Q: What surface of the target does the binder cover?

A: The target is a DUF3301 domain-containing protein from Pseudomonadota, and the site is a face of strands with neighbouring loops. The binder is a nanobody, numbered sequentially along its chain rather than by an antibody scheme. All structures here are models, and every effect on binding is a prediction drawn from them.

Q: Here are the starting sequences.

Target: MNTTLFTLLLIGLVALYWQSSLRARERAVQACIRACQEYDVQFLDQSVQMARIRVARSSGGRLGFRRWYGFEFSSNGDDRRVGTVVMLGNRPESMHLDLPIAPTLELVQ

Binder: EVQLVESGGGLVQAGESLRLSCAASGSIDGVLDSGWYRQPPGKQREGVAAITFNDSTDYAESVKGRFAISKANAKNTVYLQMNSLRPEDTAVYYCKVFSVEGTYWGQGTQVTVSS

Predicted structure:
């Protein structure tokens, strides 16, 4: 009896976590698409992978996850560059694209 | 305060090879992209080679077929094998690592190719 209830609870918790992870990835992909359109670069479909996950609190105090996703894009059609999107729960928190070589001269100062 | 340290630079004759290494002084979490940049004398810094977390590689047109980038994830080390070196490859070579924590640059290593 108690073992069956424990097993069902664990299955339920795993399913909820998996559902949350799928939703977060979907929204991260949409954020990547929008950002790549904004910067006029080509998003490389199917490249999104989670690089880091941490427990975090939202601005409303609710516990959730902060997830870092890596993605790939092309700035000229022949290259592969990377970016990161940080998701707090299901909302994009920040995004960074590693843009072409020319901007690196500004960082020297 | 992780620092990238380049090694393997030096003076060589045209047609010879060098292997550059870039090692982090500590652990870098969430590495997404690693690469090599160079600054020839009197010119702007330019990209040479990059390798992504999906093992995709990209090379500058001037070095395709001669240079090969690779990485050893267990050591947090990135390598650049430079074959068939030419005098125009003379530059200071910089290692760059892009991670979820930020962008890291090395101090640079001089590569000089004499004719």
């Amino acid at each position: 009896m108690n073992t069956t209830l424990f097993t069902l609870l664990l299955i339920g918790l795993v399913a909820l976590y998996w559902q949350s992870s799928l939703r977060a990835r979907e929204r991260a992909v949409q954020a990547c698409i929008r950002a790549c359109q904004e910067y006029d670069v080509q998003f490389l479909d199917q490249s999104v992978q989670m690089a880091r996950i941490r427990v975090a609190r939202s601005s409303g105090g609710r516990l959730g996850f902060r997830r870092w996703y890596g993605f790939e894009f092309s700035s000229n059609g022949d290259d592969r560059r990377v970016g990161t999107v940080v998701m707090l729960g299901n909302r994009p928190e920040s995004m960074h694209l590693d843009l072409p070589i020319a901007p690196t001269l500004e960082l020297v100062q | 305060e992780v620092q990238l340290v380049e090694s393997g630079g030096g003076l060589v004759q045209a047609g010879e090879s060098l292997r550059l290494s870039c090692a982090a002084s500590g652990s870098i979490d969430g590495v997404l992209d690693s690469g090599w940049y160079r600054q020839p004398p009197g010119k702007q810094r330019e990209g040479v080679a990059a390798i992504t977390f999906n093992d995709s590689t990209d090379y500058a047109e001037s070095v395709k077929g001669r240079f090969a980038i690779s990485k050893a994830n267990a050591k947090n080390t990135v390598y650049l094998q430079m074959n068939s070196l030419r005098p125009e490859d003379t530059a200071v070579y910089y290692c760059k690592v892009f991670s979820v924590e930020g962008t890291y640059w090395g101090q640079g290593t001089q590569v000089t190719v004499s004719s």

Each step alters the template, meaning the best design so far, which at first has no reliable placement on the target. Does Leu32Asn, in the binder's CDR1, improve binding?

A: No, predicted binding goes down. Neither version settles on the target, so contacts cannot explain the difference. Leu32 stays.

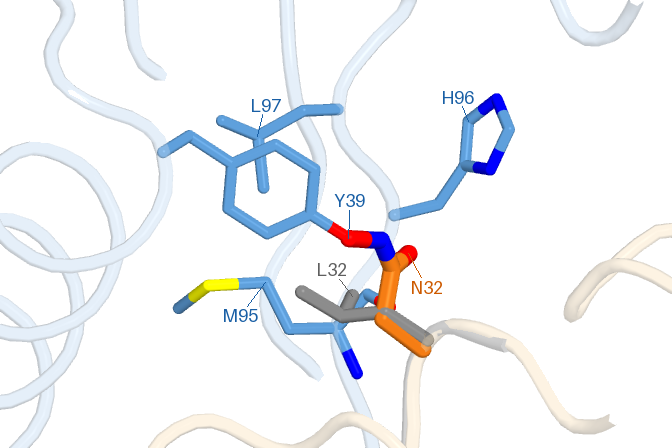
Leu32Asn near target Tyr39, His96 and Leu97, with the old binder laid onto the new pose, the old side chain gray, the new one orange and target residues blue. Here and below, any dashes link polar atoms that lie close in one sampled model; the description keeps to bonds found in a majority of the models.

Q: Asn54, in CDR2, has no established partner either. Does Asn54Arg bind less or more avidly?

A: More avidly, in the model, and the binder now takes a definite position. Its Arg54 lies against target Ser47 and forms a salt bridge with target Glu72, which may help anchor the loop. This becomes the template.

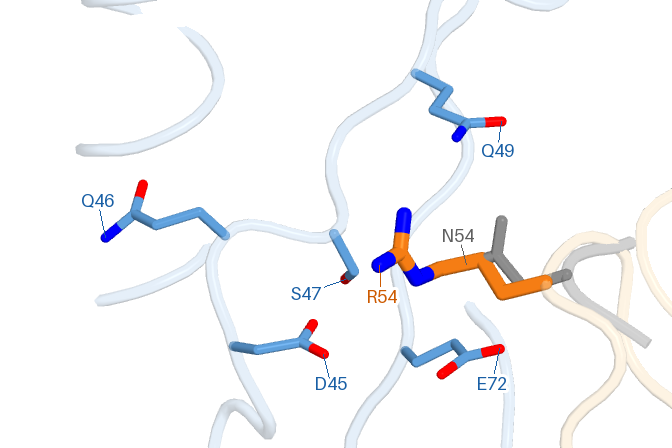
Asn54Arg with target Gln46, Ser47 and Glu72.

Q: Binder Phe53 rests on target Gln49, Gly70, Phe71, Glu72 and Val82. Does Phe53Ile make a better or a worse binder?

A: A much worse one, by prediction, with no dependable placement. Glycine has no side chain, so target Gly70 probably leaves a flat floor that a ring covers better than branched isoleucine. Phe53 stays.

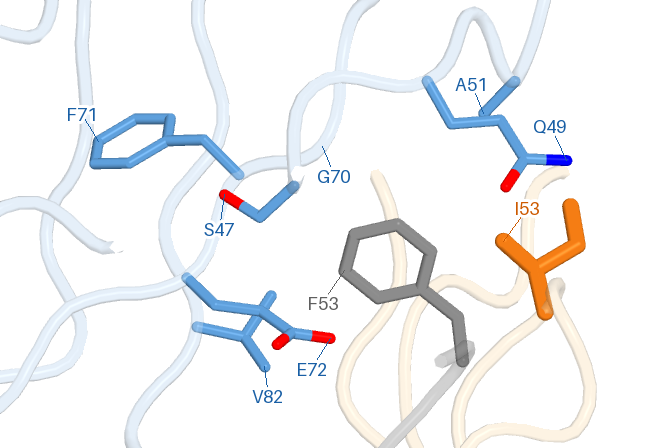
Phe53Ile with target Gln49, Gly70, Phe71 and Val82.

Q: Binder Arg54 meets target Ser47 and Glu72, while Ser99 in CDR3 has no steady partner. Does Arg54Leu+Ser99Asp improve binding?

A: No, computed binding falls. Leu54 touches the same target residues without the salt bridge, Asp99 finds no lasting contact, and binder Asp29 gains a backbone hydrogen bond to target Arg52. Either substitution could be responsible, and neither is kept.

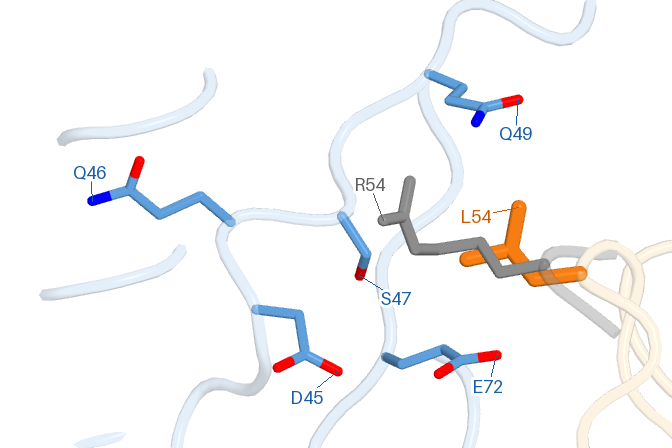
Arg54Leu with target Ser47, Gln49 and Glu72.

Q: Binder Leu32 now sits on target Gly70, Val82 and Thr84, and Asp58 in CDR2 on target Asp79. Is Leu32Thr+Asp58Arg less or more avid?

A: Far less avid, the model says, and its position becomes uncertain. Arginine might seem a natural partner for target Asp79, but any benefit cannot be separated from putting a smaller, more polar residue at binder position 32. The template stands.

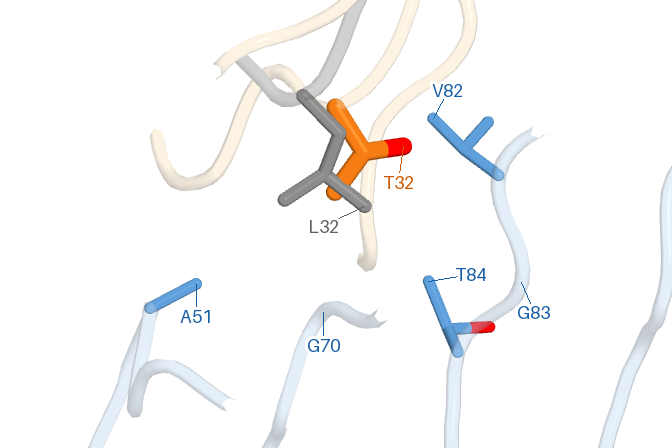
Leu32Thr with target Gly70, Val82 and Thr84.

Q: Binder Phe98, in CDR3, touches target Val82 and His96. Is Asp58Tyr+Phe98His, which also replaces the neighbour of target Asp79, a better or a worse binder?

A: It is predicted to be much worse, with no settled arrangement. Histidine may cover target Val82 less well, or tyrosine may be too bulky beside target Asp79. Both are dropped.

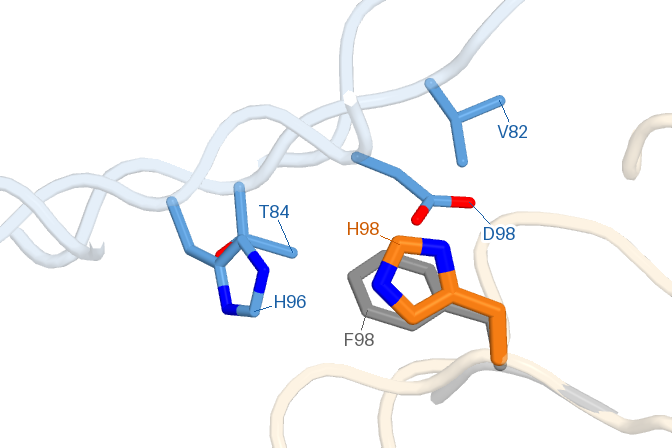
Phe98His with target Val82, His96 and Asp98, the variant laid onto the earlier design's pose.

Q: Binder Leu32 and Phe53 both lean on target Gly70 and Val82. Does Leu32Arg+Phe53Leu strengthen binding?

A: No, predicted binding drops sharply and the placement is lost. The pair brings a charge to a largely nonpolar patch and removes a ring from it, and either could be costly. The template is unchanged.

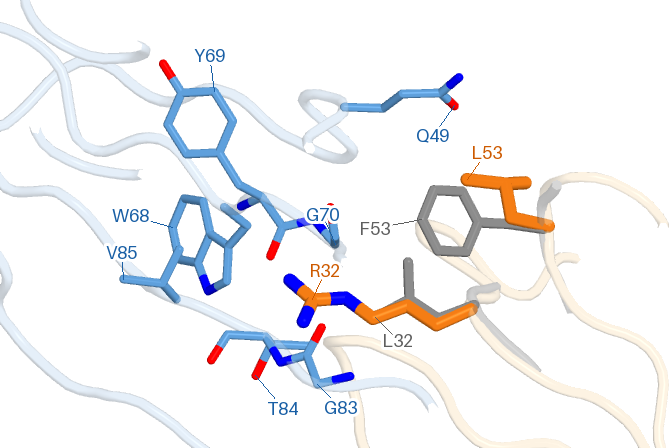
Leu32Arg+Phe53Leu with target Gln49, Gly70 and Thr84, the variant laid onto the earlier design's pose.

Q: Binder Lys96, at the base of CDR3, forms a salt bridge with target Asp98. Does Lys96Arg bind less or more avidly?

A: Far more avidly, as modelled. Arg96 makes the same salt bridge, so the contacts alone do not explain so large a gain. Its flat guanidinium group can engage both oxygens of a carboxylate, which may give a better fit. This is the new template.

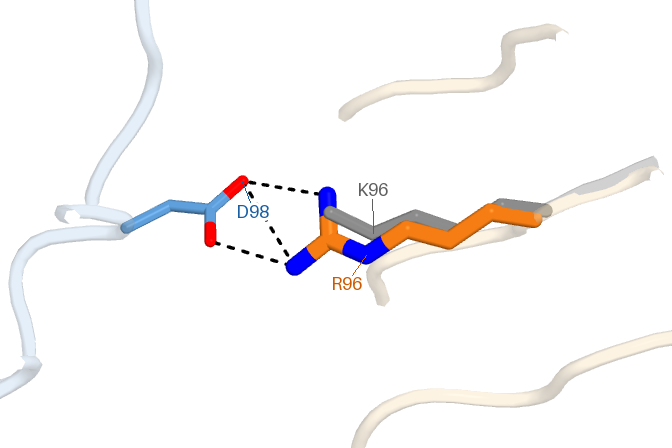
Lys96Arg with target Asp98.

Q: In this template, binder Arg54 lies against target Ser47 and Glu72 without a salt bridge. Is Arg54Leu alone better or worse?

A: Neither; predicted binding stays comparable. Leu54 keeps both contacts and adds target Gln49. Binder Ser56 gains a hydrogen bond to target Glu72, while binder Phe53 loses touch with that residue. Positive charge at binder position 54 therefore seems dispensable in this background, though Arg54 stays.

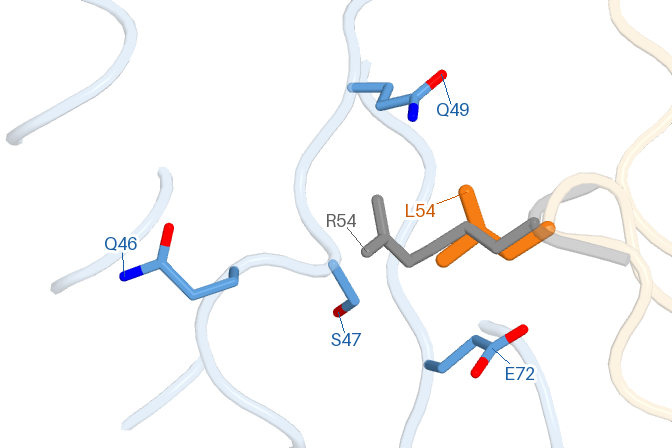
Arg54Leu with target Ser47, Gln49 and Glu72.

Q: Does Leu32Gln, replacing the leucine on target Gly70, Val82 and Thr84, improve binding?

A: No, expected binding falls steeply, and the binder has no clear position. Glutamine is about as large as leucine, which suggests that the patch needs nonpolar character as well as volume. Leu32 remains.

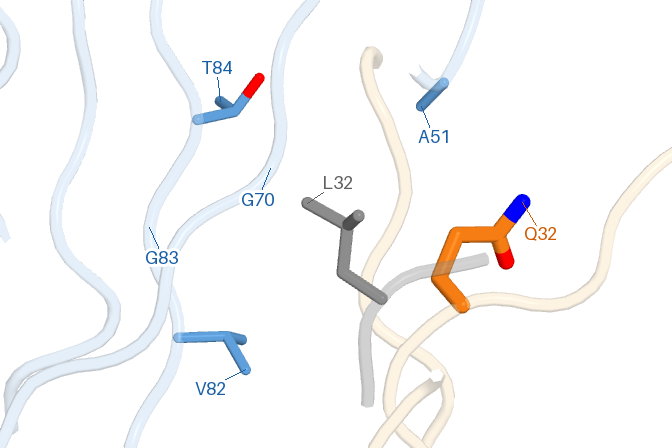
Leu32Gln with target Gly70, Val82 and Thr84, the variant laid onto the earlier design's pose.

Q: Binder Phe53 covers the patch around target Gly70, and binder Arg54 adjoins target Ser47 and Glu72. Is Phe53Ala+Arg54Glu less or more avid?

A: Much less avid in the prediction, with no trustworthy placement. Alanine removes the ring, and glutamate brings negative charge near target Glu72. Both are plausible causes, and neither is carried forward.

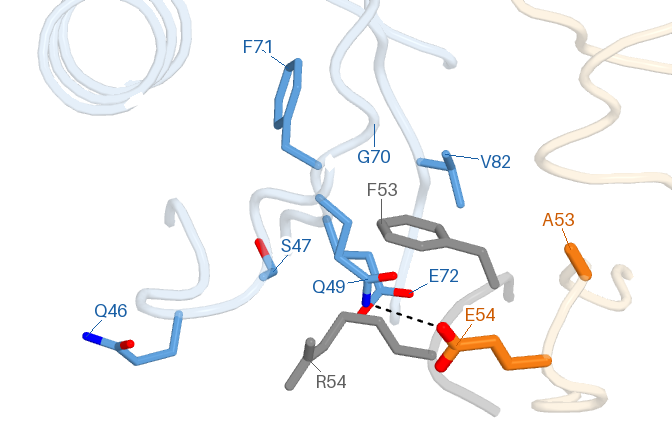
Phe53Ala+Arg54Glu with target Ser47, Gly70, Phe71 and Glu72.

Q: Does Leu32Val, again over target Gly70, Val82 and Thr84, give a better or a worse binder?

A: A far worse one, as computed. Val32 touches only target Val82, although binder Arg54 gains a hydrogen bond to the backbone of target Gln46. Valine is nonpolar but apparently too short to span the patch, so leucine stays.

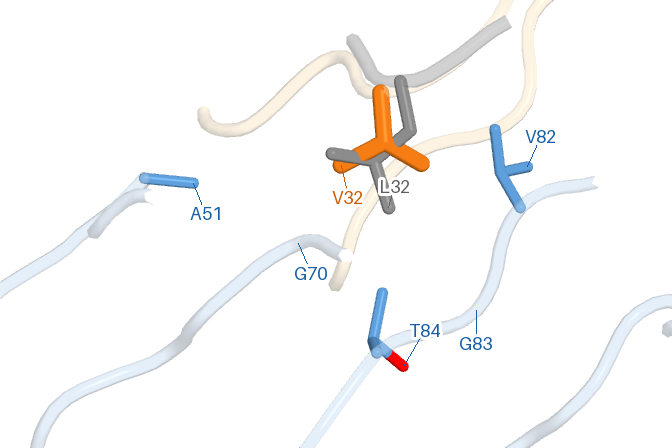
Leu32Val with target Gly70, Val82 and Thr84.

Q: Binder Val100, in CDR3, rests on target Trp68. Does Val100Pro raise binding?

A: No, modelled binding is much weaker. Pro100 still meets target Trp68, but binder Glu101 loses contact with target Arg52, to which binder Asp29 gains a backbone hydrogen bond. Proline's constrained backbone may distort the loop. Val100 is retained.

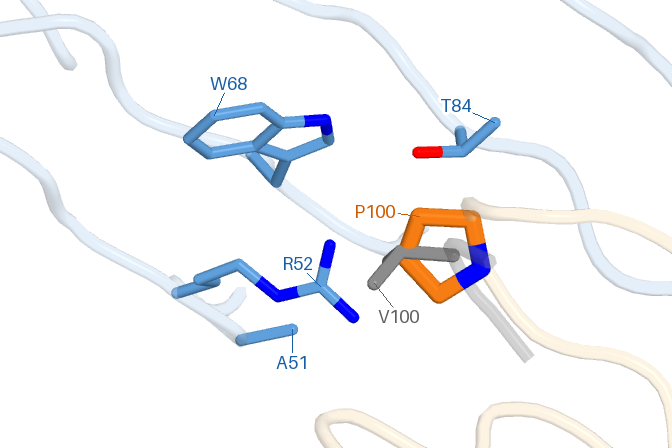
Val100Pro with target Arg52 and Trp68.

Q: Binder Asp29, in CDR1, forms a salt bridge with target Arg52, and binder Phe98 touches target Val82, His96 and Asp98. Does Asp29Glu+Phe98Tyr bind less or more avidly?

A: More avidly, by prediction. The longer Glu29 bridges to both Arg52 and Arg54 of the target. Tyr98 keeps the ring's contacts and adds hydrogen bonds to target Thr84 and His96. Binder Leu32 no longer touches target Thr84, nor does binder Glu101 lie against target Arg52. Either substitution could supply the gain, and both enter the template.

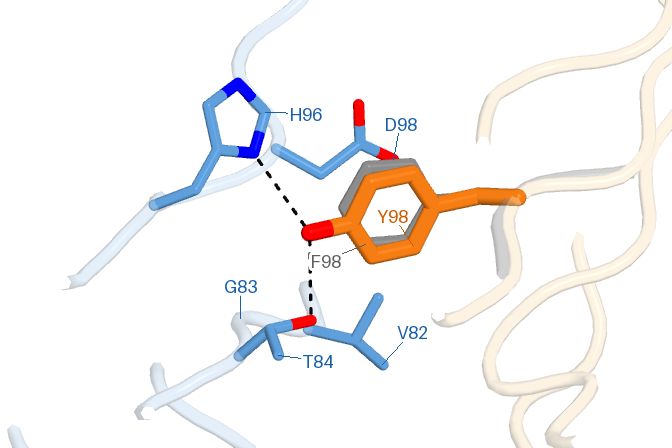
Phe98Tyr with target Val82, Thr84, His96 and Asp98.

Q: Binder Gly30 only grazes target Ala51. Is Gly30Trp a better or a worse binder?

A: The model makes it much worse. Trp30 lies against target Ala51 and hydrogen-bonds to its backbone, while binder Val100 loses contact with target Arg52. Added contact is no guarantee of a gain: the loop may need glycine's small size or flexibility. Gly30 stays.

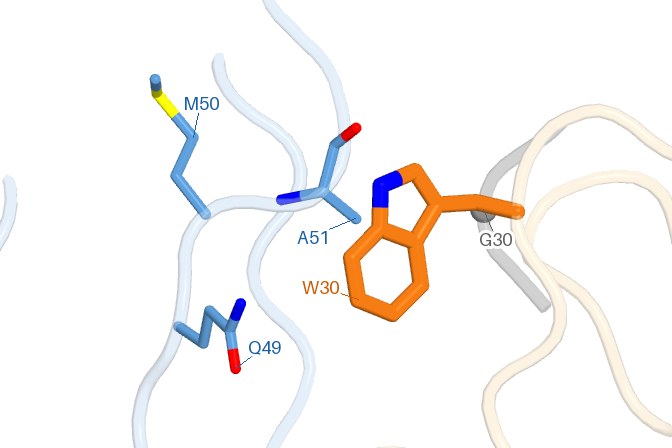
Gly30Trp with target Gln49, Met50 and Ala51.

Q: Binder Ser56, in CDR2, hydrogen-bonds to target Glu72 and touches target Arg80. Does Ser56Asn improve binding?

A: No, predicted binding stays about the same. Asn56 makes both contacts, so either small hydrogen-bond donor seems to serve. The template keeps serine.

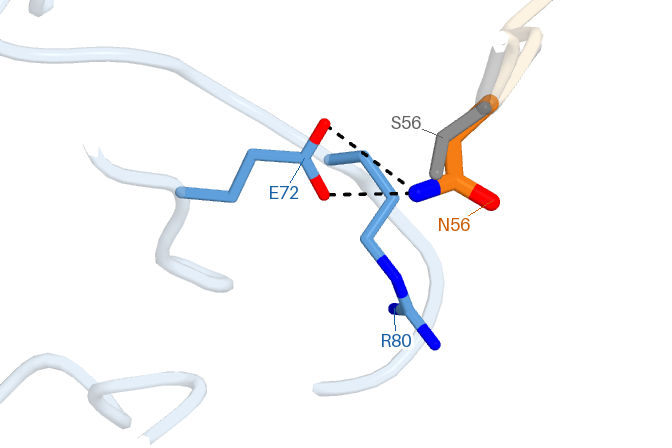
Ser56Asn with target Glu72 and Arg80.

Q: Binder Asp58 sits against the like-charged target Asp79, and binder Arg96 pairs with target Asp98. Is Asp58Gly+Arg96Ile less or more avid?

A: Far less avid, as computed, and no longer reliably placed. Isoleucine cannot form the salt bridge, which may outweigh any relief of repulsion, but glycine could also do harm. Neither is adopted.

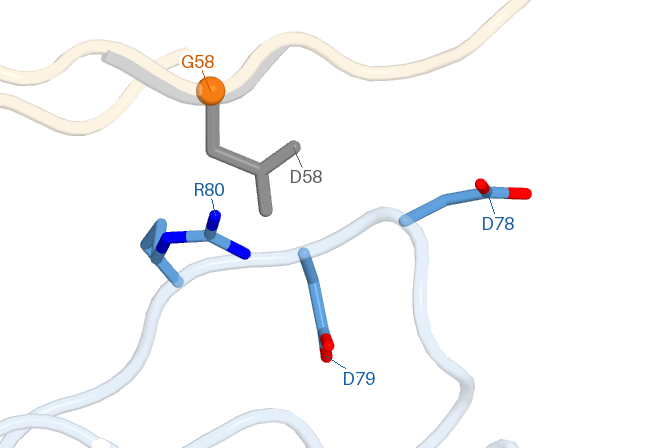
Asp58Gly with target Asp78, Asp79 and Arg80, the variant laid onto the earlier design's pose.

Q: Binder Leu32 now touches target Gly70 and Val82. Does Leu32Ala make a better or a worse binder?

A: A much worse one in the model, without a settled position. As with valine, the shorter side chain probably leaves the patch underfilled. Leucine is kept.

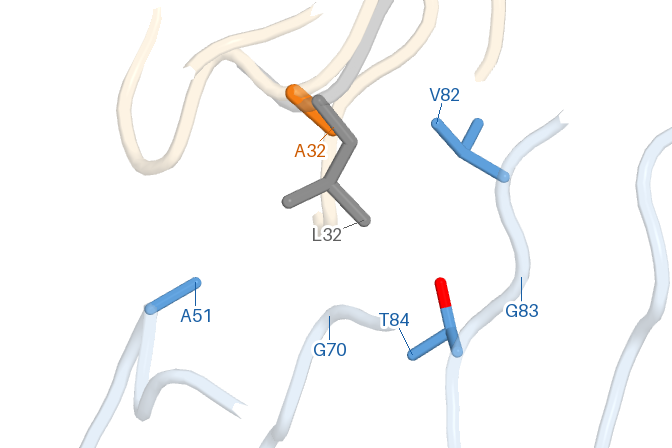
Leu32Ala with target Gly70, Val82 and Thr84, the variant laid onto the earlier design's pose.

Q: Binder Glu29 bridges to target Arg52 and Arg54, while binder Asp33 touches target Val82 and lies near the like-charged target Asp98. Does Glu29Asp+Asp33Ser improve binding?

A: No, expected binding is about level. Asp29 keeps both salt bridges but no longer nestles against target Arg52. Ser33 still touches target Val82 and removes the like-charge pairing. The effects may be small or may cancel, and the template stands.

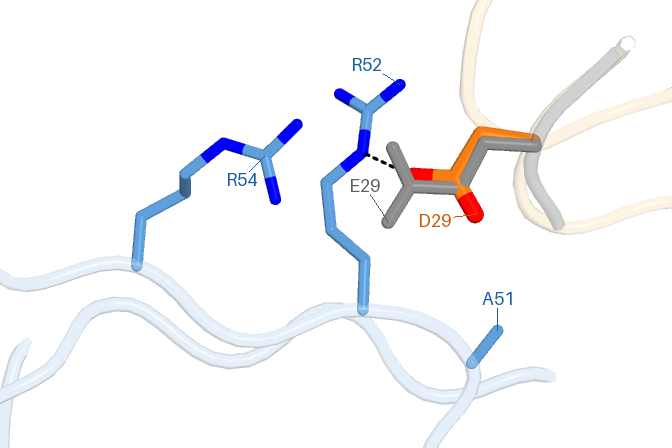
Glu29Asp with target Ala51, Arg52 and Arg54.

Q: Which design is best overall?

A: The one carrying Asp29Glu+Asn54Arg+Lys96Arg+Phe98Tyr. It is predicted to bind far better than the start, with a confidently modelled interface.

Final binder: EVQLVESGGGLVQAGESLRLSCAASGSIEGVLDSGWYRQPPGKQREGVAAITFRDSTDYAESVKGRFAISKANAKNTVYLQMNSLRPEDTAVYYCRVYSVEGTYWGQGTQVTVSS

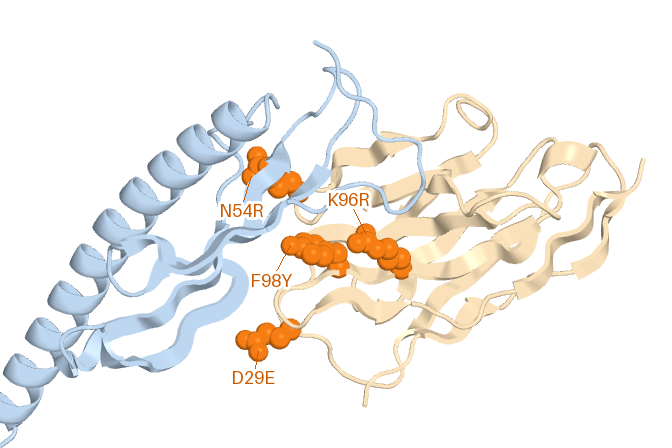
The whole final complex, with the target pale blue, the binder pale orange and the side chains that differ from the start as orange spheres.

Q: What does this target want from a binder?

A: The predictions favor nonpolar cover over target Gly70 and Val82, supplied by binder Leu32 and the ring of Phe53. Around that core they favor arginine at binder position 96, facing target Asp98. The best design also has an acid at 29 for target Arg52 and Arg54, and tyrosine at 98 for target Thr84 and His96, though neither substitution is tested alone. Target Glu72 takes hydrogen bonds from binder Thr52 and Ser56, and asparagine also serves at 56. Binder position 54 does better with arginine than with the original asparagine, and accepts leucine once Arg96 is present.

The predictions disfavor shortening binder Leu32 or making it polar, removing the ring at 53, tryptophan at 30 and proline at 100. Binder Asp58 looks ill-matched to target Asp79, but its replacements all come in pairs that fare far worse, so the best residue there remains unknown.